# Mutating a minibinder against a Pelagicoccus TonB domain

The target was a TonB C-terminal domain-containing protein from Pelagicoccus.

Target sequence: MNKTITVLAIYTLAITGCKTTDRPKNDEGYETPNPMLKDRPSELKDVDIKPTIIRTGDPKLPIEFQGEINAVVSLIVTREGRPLKPHIDKTNYPEYNSLVLAFVDTFEFNSAKHDGNSVAVWVPVPIILSN

Starting binder: MSPAEELRAYGIEVYIVQRGRRKRVMSFAGDFFESVDVDDDEAVEQFLRRFRRVAKRMKGDPEEMVRLLREFIEEVKASR

Nothing here was measured in the lab: all structures and binding effects are computational predictions.

## 1. Y15S

With Y15S, the binder's predicted affinity fell relative to the starting design, our first reference. Y15, on the binder's first strand, had packed against target V72, P124 and P126, whereas the serine mutant had no reliable pose. Serine is probably too small and polar to cover that hydrophobic patch.

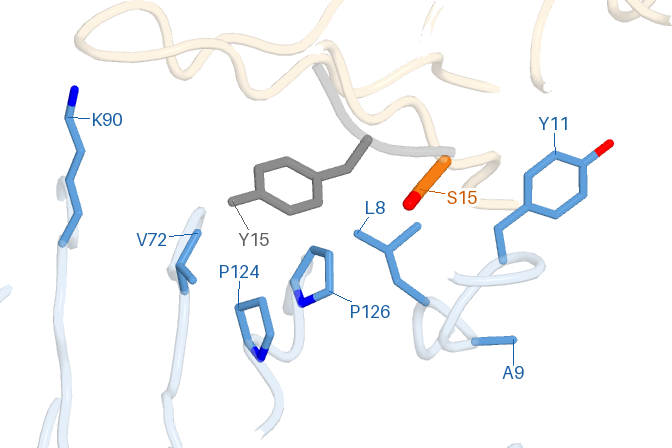
Y15S near target V72, P124 and P126, with the old side chain gray, the new one orange and target residues blue. The close-ups each come from a single predicted structure, whose polar contacts are dashed; the discussion ignores those that don't recur across predictions.

## 2. V14A

V14A was predicted to be affinity-neutral. This first-strand valine had only grazed target I15, and alanine grazed target T12. The pose shifted, with binder I16 leaving target L13 and binder R24 gaining target I128, but the reference stayed.

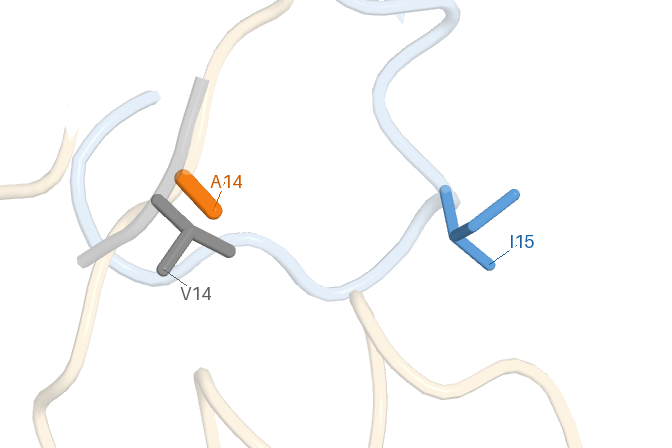
V14A beside target I15.

## 3. E34M

E34M left the modelled binder no more or less sticky. Glutamate and methionine at this third-strand position both just brushed target N70, so removing the charge apparently mattered little.

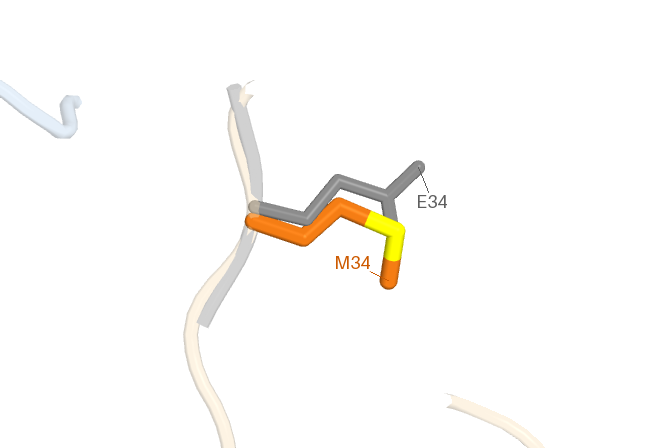
E34M, with no target residue close enough to draw.

## 4. Y15R

The Y15R mutant was predicted to bind less tightly than the reference. Tyrosine's packing on target V72, P124 and P126 gave way to an uncertain pose. Arginine has the reach that serine lacked, which suggests this patch wants a flat, uncharged ring as well as size.

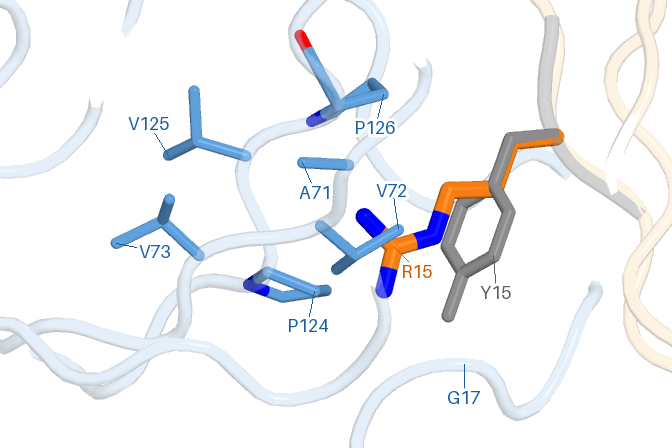
Y15R laid onto the reference pose, near target V72, P124 and P126.

## 5. F33K

Where F33K was made, computed affinity slipped. F33, on the binder's third strand, had rested against target T91 and N92, but the lysine mutant could not be placed with confidence. A positive charge may be unwelcome so near target K90.

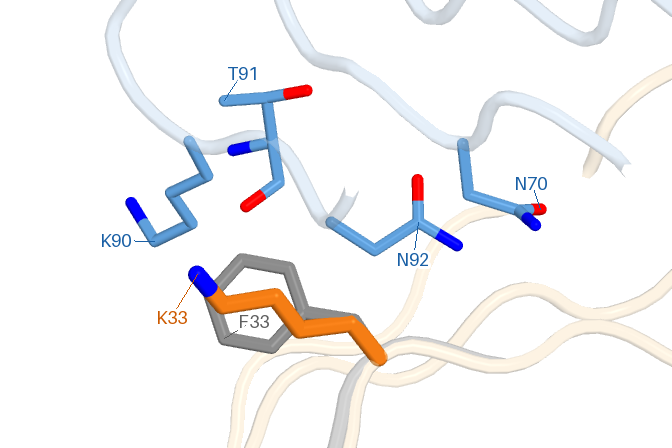
F33K laid onto the reference pose, near target N70, K90, T91 and N92.

## 6. E5D and Q18W

The E5D/Q18W mutant looked like a worse binder than the reference in the predictions. E5, on the first helix, had made no steady contact, while Q18, on the first strand, had skimmed target T6, V7, L8 and I10. No convincing pose emerged. Tryptophan might crowd that loop, but the mutations were not tested separately.

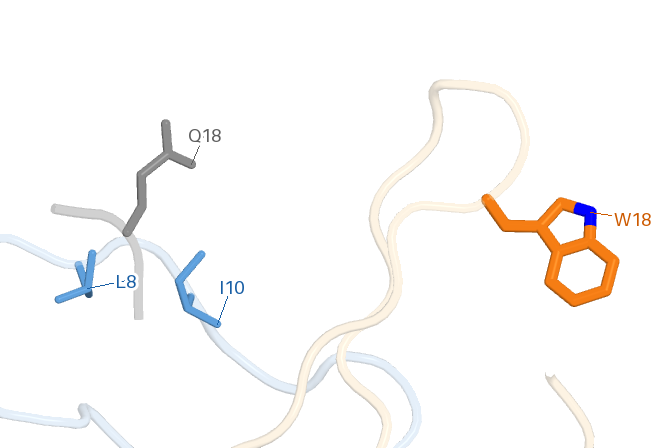
Q18W laid onto the reference pose, near target L8 and I10.

## 7. R19T and V54A

With R19T and V54A, predicted affinity rose, and this mutant became the reference. R19, on the first strand, had packed on target T4 and T6, whereas threonine only brushed T6. Position 54, on the second helix, made no steady contact before or after. The contacts do not explain the gain, and neither mutation can be credited alone.

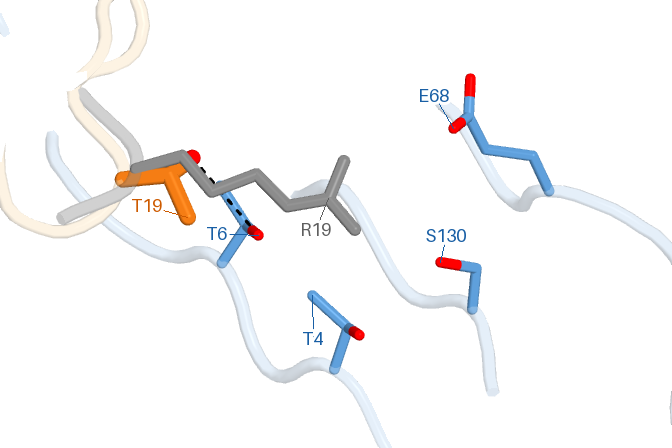
R19T near target T4 and T6.

## 8. Y15M and Q18Y

Y15M with Q18Y was computed to be affinity-reducing. In the reference, Y15 lay against target V72 and P126, and Q18 lightly touched target V7, L8 and I10. The mutant's pose was unreliable. Losing the ring at 15 fits the earlier results, though added bulk at 18 could also be responsible.

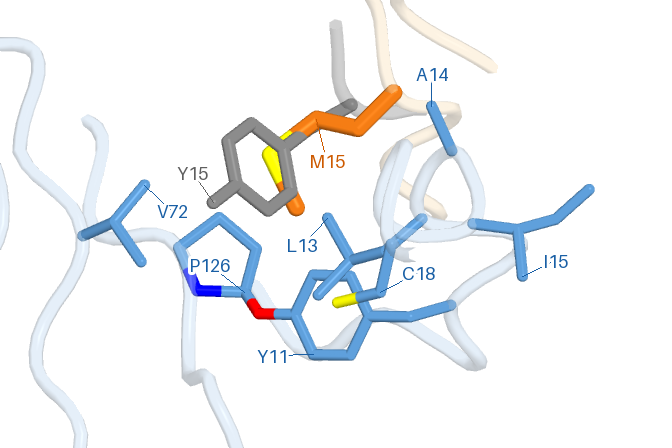
Y15M near target V72 and P126.

## 9. S35Y

S35Y made the modelled binder less sticky. S35, on the third strand, had hydrogen-bonded to target E68 and N70, and the mutant had no dependable pose. Tyrosine also carries a hydroxyl, but probably holds it too far out to make those bonds.

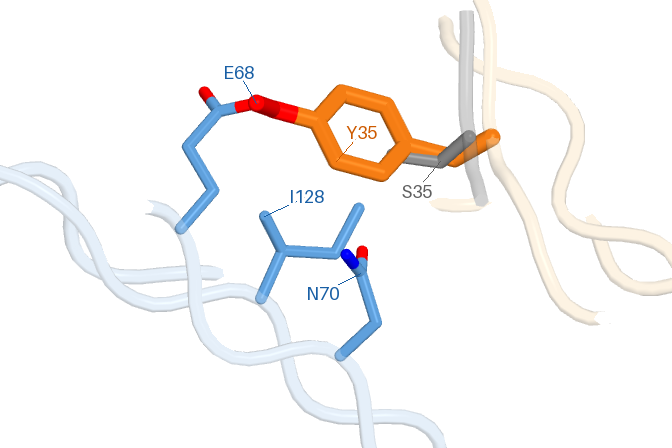
S35Y near target E68, N70 and I128.

## 10. M26F

The M26F mutant was expected to bind less tightly than the reference. M26, on the second strand, had nestled against target N70, P126 and I128, while phenylalanine left the pose uncertain. Both are hydrophobic, so this spot may need methionine's slim, flexible shape.

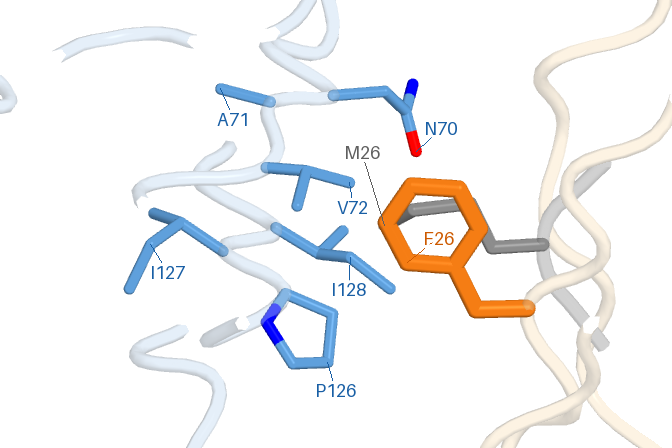
M26F among target N70, P126 and I128.

## 11. F28V

Where F28V was made, predicted affinity climbed sharply, giving a new reference. F28, on the second strand, had packed on target A71, V72 and K90, and valine kept only K90.

Binder F33 now reached target N70, A71 and V72 while leaving N92, and binder E13 lost its packing and salt bridge with target K90. The smaller side chain plausibly let F33 settle against the target's strand, which more than made up for the losses.

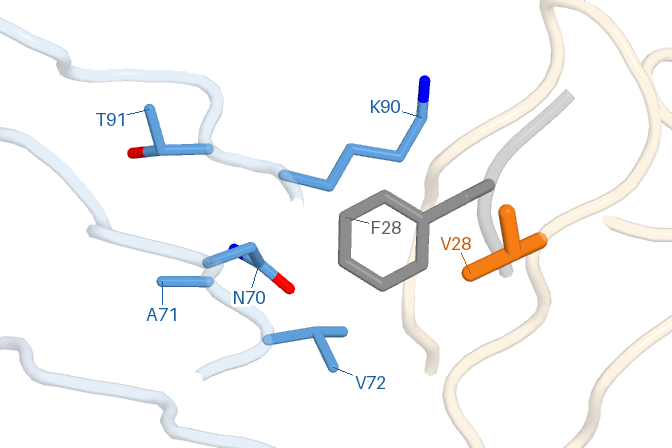
F28V near target A71, V72 and K90.

## 12. V17A

The V17A mutant looked like a weaker binder than the reference in the model. V17, on the first strand, had packed on target P126 and I128. Alanine kept I128 and picked up target V7 but lost P126, probably because it is too short to fill the space.

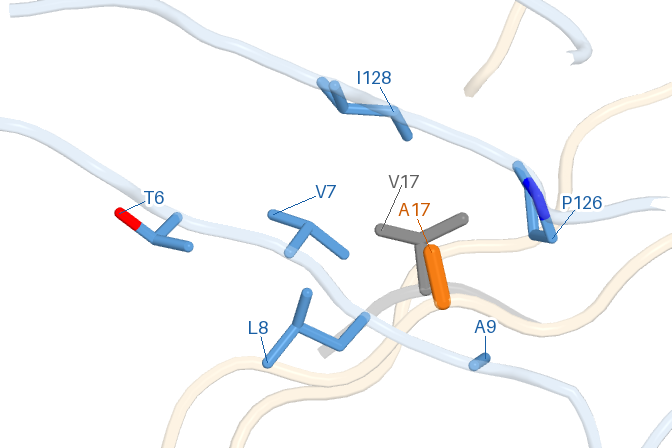
V17A near target V7, P126 and I128.

## 13. V17T

With V17T, predicted affinity fell steeply. Threonine is shaped much like valine and still packed on target P126 and I128. It swaps a methyl for a hydroxyl, however, and burying that polar group against a greasy surface likely cost more than alanine's gap did.

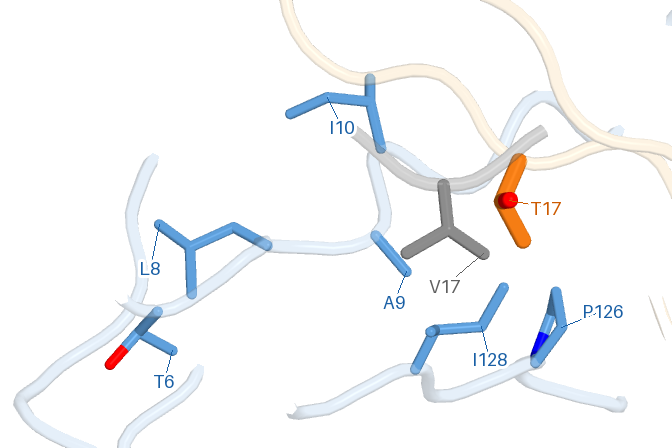
V17T near target P126 and I128.

## 14. F33I

F33I was predicted to be affinity-enhancing and was carried into the reference. Like phenylalanine, isoleucine packed on target N70, A71, K90 and T91, but it traded V72 for N92. Binder S35 also picked up a hydrogen bond to target E68 and a backbone one to N70. A more compact hydrophobic residue may have let the third strand sit closer.

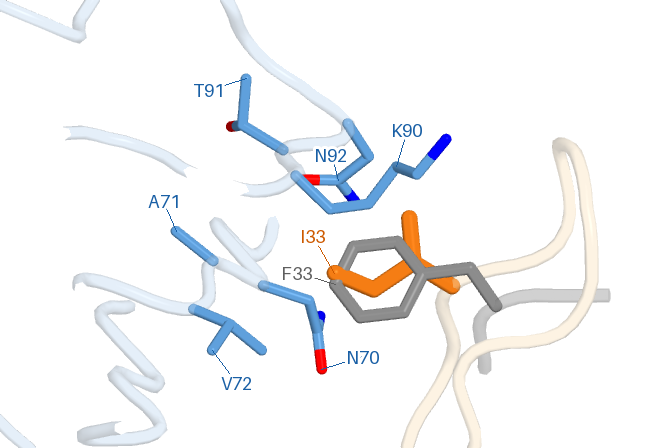
F33I among target N70, A71, V72, K90, T91 and N92.

## 15. R8G

R8G left the binder's computed stickiness about the same, so the reference stood. R8, on the first helix, had leaned on target A14, while glycine only skimmed A14 and I15. That loop contact seemed to contribute little.

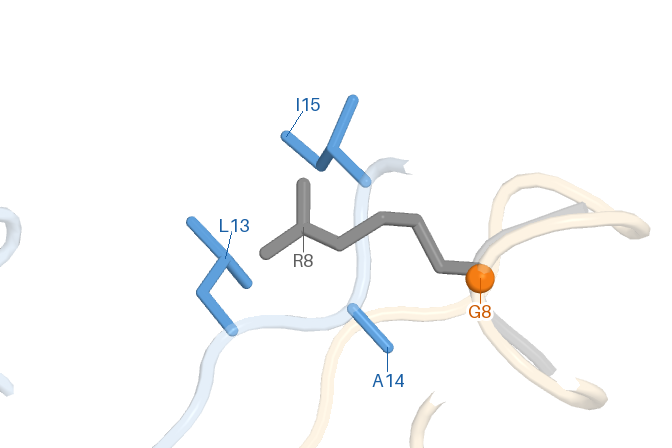
R8G near target L13, A14 and I15.

## 16. I16W

The I16W mutant was predicted to bind about as tightly as the reference and was not kept. I16, on the first strand, had packed on target I10, whereas tryptophan glanced off A9 and T12. The target's loop may be flexible enough to accommodate either.

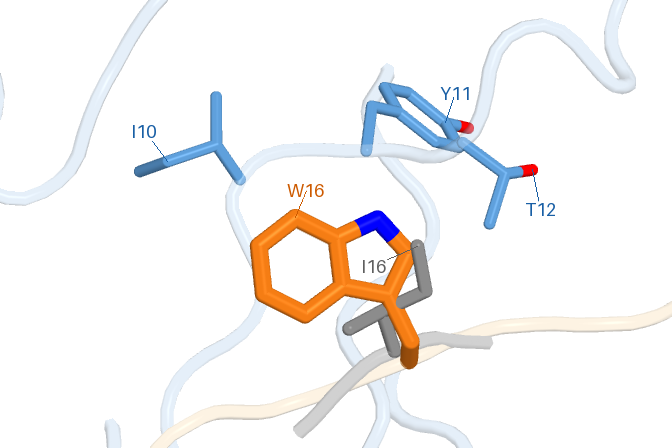
I16W near target I10, Y11 and T12.

## 17. I16M and I33E

Where I16M and I33E were made together, predicted affinity dropped sharply. Binder I16 had contacted target I10, and binder I33 had covered target N70, A71 and K90 through N92. The mutant had no trustworthy pose. Since position 16 tolerated tryptophan and position 33 fared poorly with lysine, the glutamate is the likelier cause, though it was not tested alone.

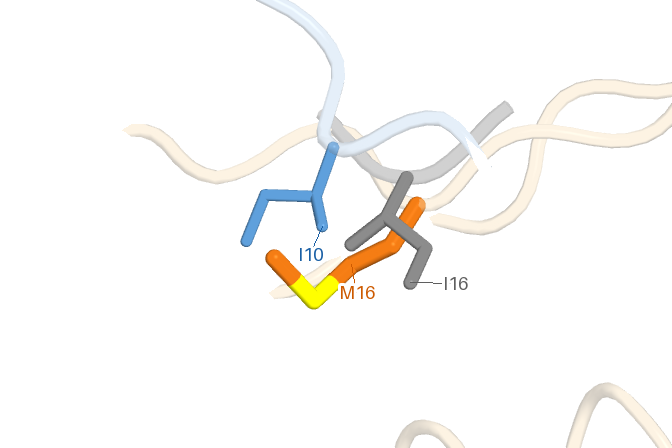
I16M laid onto the reference pose, beside target I10.

## 18. M26R

The M26R mutant looked like a far worse binder than the reference in the predictions. Methionine's contacts with target N70, P126 and I128 gave way to an unreliable pose. Arginine is flexible too, but it would probably bury a charge against the proline and isoleucine.

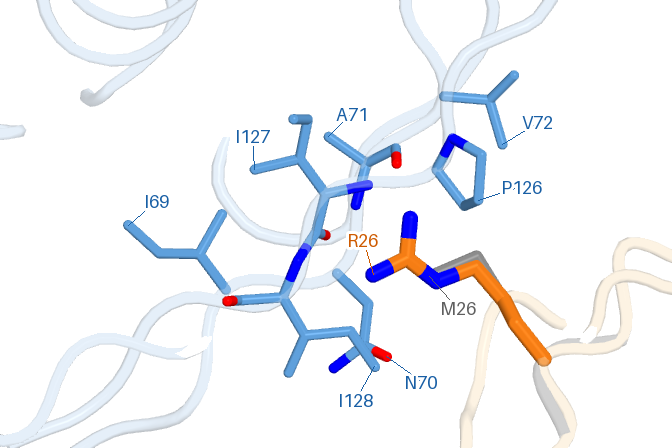
M26R laid onto the reference pose, near target N70, P126 and I128.

## 19. I33F and S35W

With I33F and S35W, predicted affinity fell a long way. Binder I33 had packed across target N70, A71 and K90 through N92, and binder S35 had hydrogen-bonded to target E68 and N70. This mutant could not be placed confidently, although mutant 11, identical except for serine at 35, could. That points to tryptophan, which probably crowds the site and cannot reproduce serine's bonds.

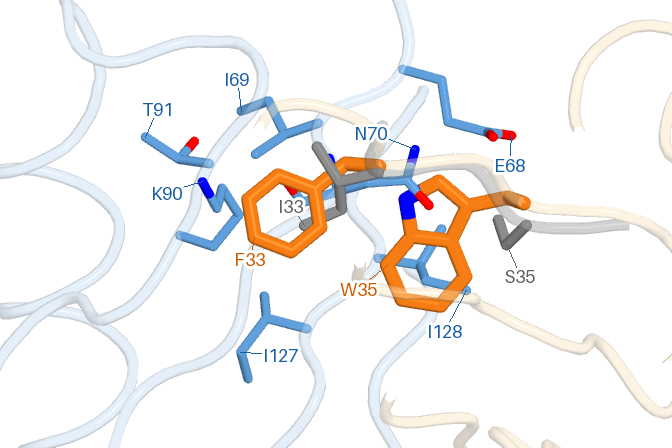
I33F and S35W laid onto the reference pose, near target E68, N70, K90 and T91.

## What this target wants from a binder

The best design was mutant 14, carrying R19T, V54A, F28V and F33I. Its interface was modelled with confidence, and it was predicted to bind far better than the start.

Final binder: MSPAEELRAYGIEVYIVQTGRRKRVMSVAGDFIESVDVDDDEAVEQFLRRFRRAAKRMKGDPEEMVRLLREFIEEVKASR

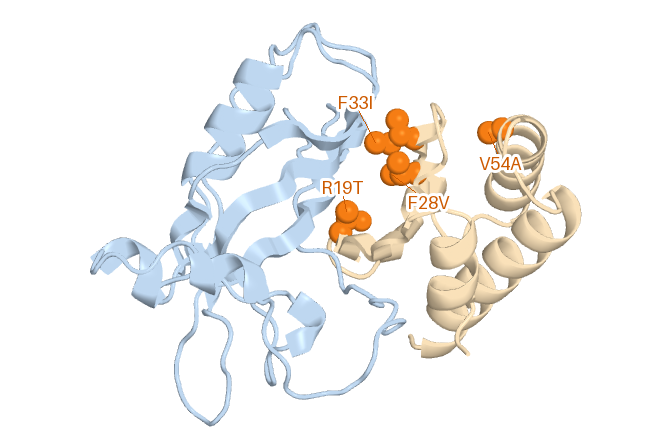
The final complex, with the target pale blue, the binder pale orange and side chains that differ from the start as orange spheres.

The predictions favor a binder sheet that covers target V72, P124, P126 and I128 with well-fitted, largely nonpolar side chains: tyrosine at binder position 15, valine at 17 and flexible methionine at 26. Toward target A71 and K90 through N92, they favor compact, branched residues over phenylalanine, with valine at 28 and isoleucine at 33.

Polar contacts complete the modelled interface. Binder S35 hydrogen-bonded to target E68 and N70, binder R24 formed a salt bridge with E68, and binder G30 made a backbone hydrogen bond to target K90. Of these positions only 35 was varied, and small, polar serine did best. Binder positions 8, 14, 16 and 34 each tolerated the single mutation tried there.

The predictions argue against charges at binder positions 15, 26 and 33, serine at 15, a smaller or polar residue at 17, and aromatic rings at 26 or 35.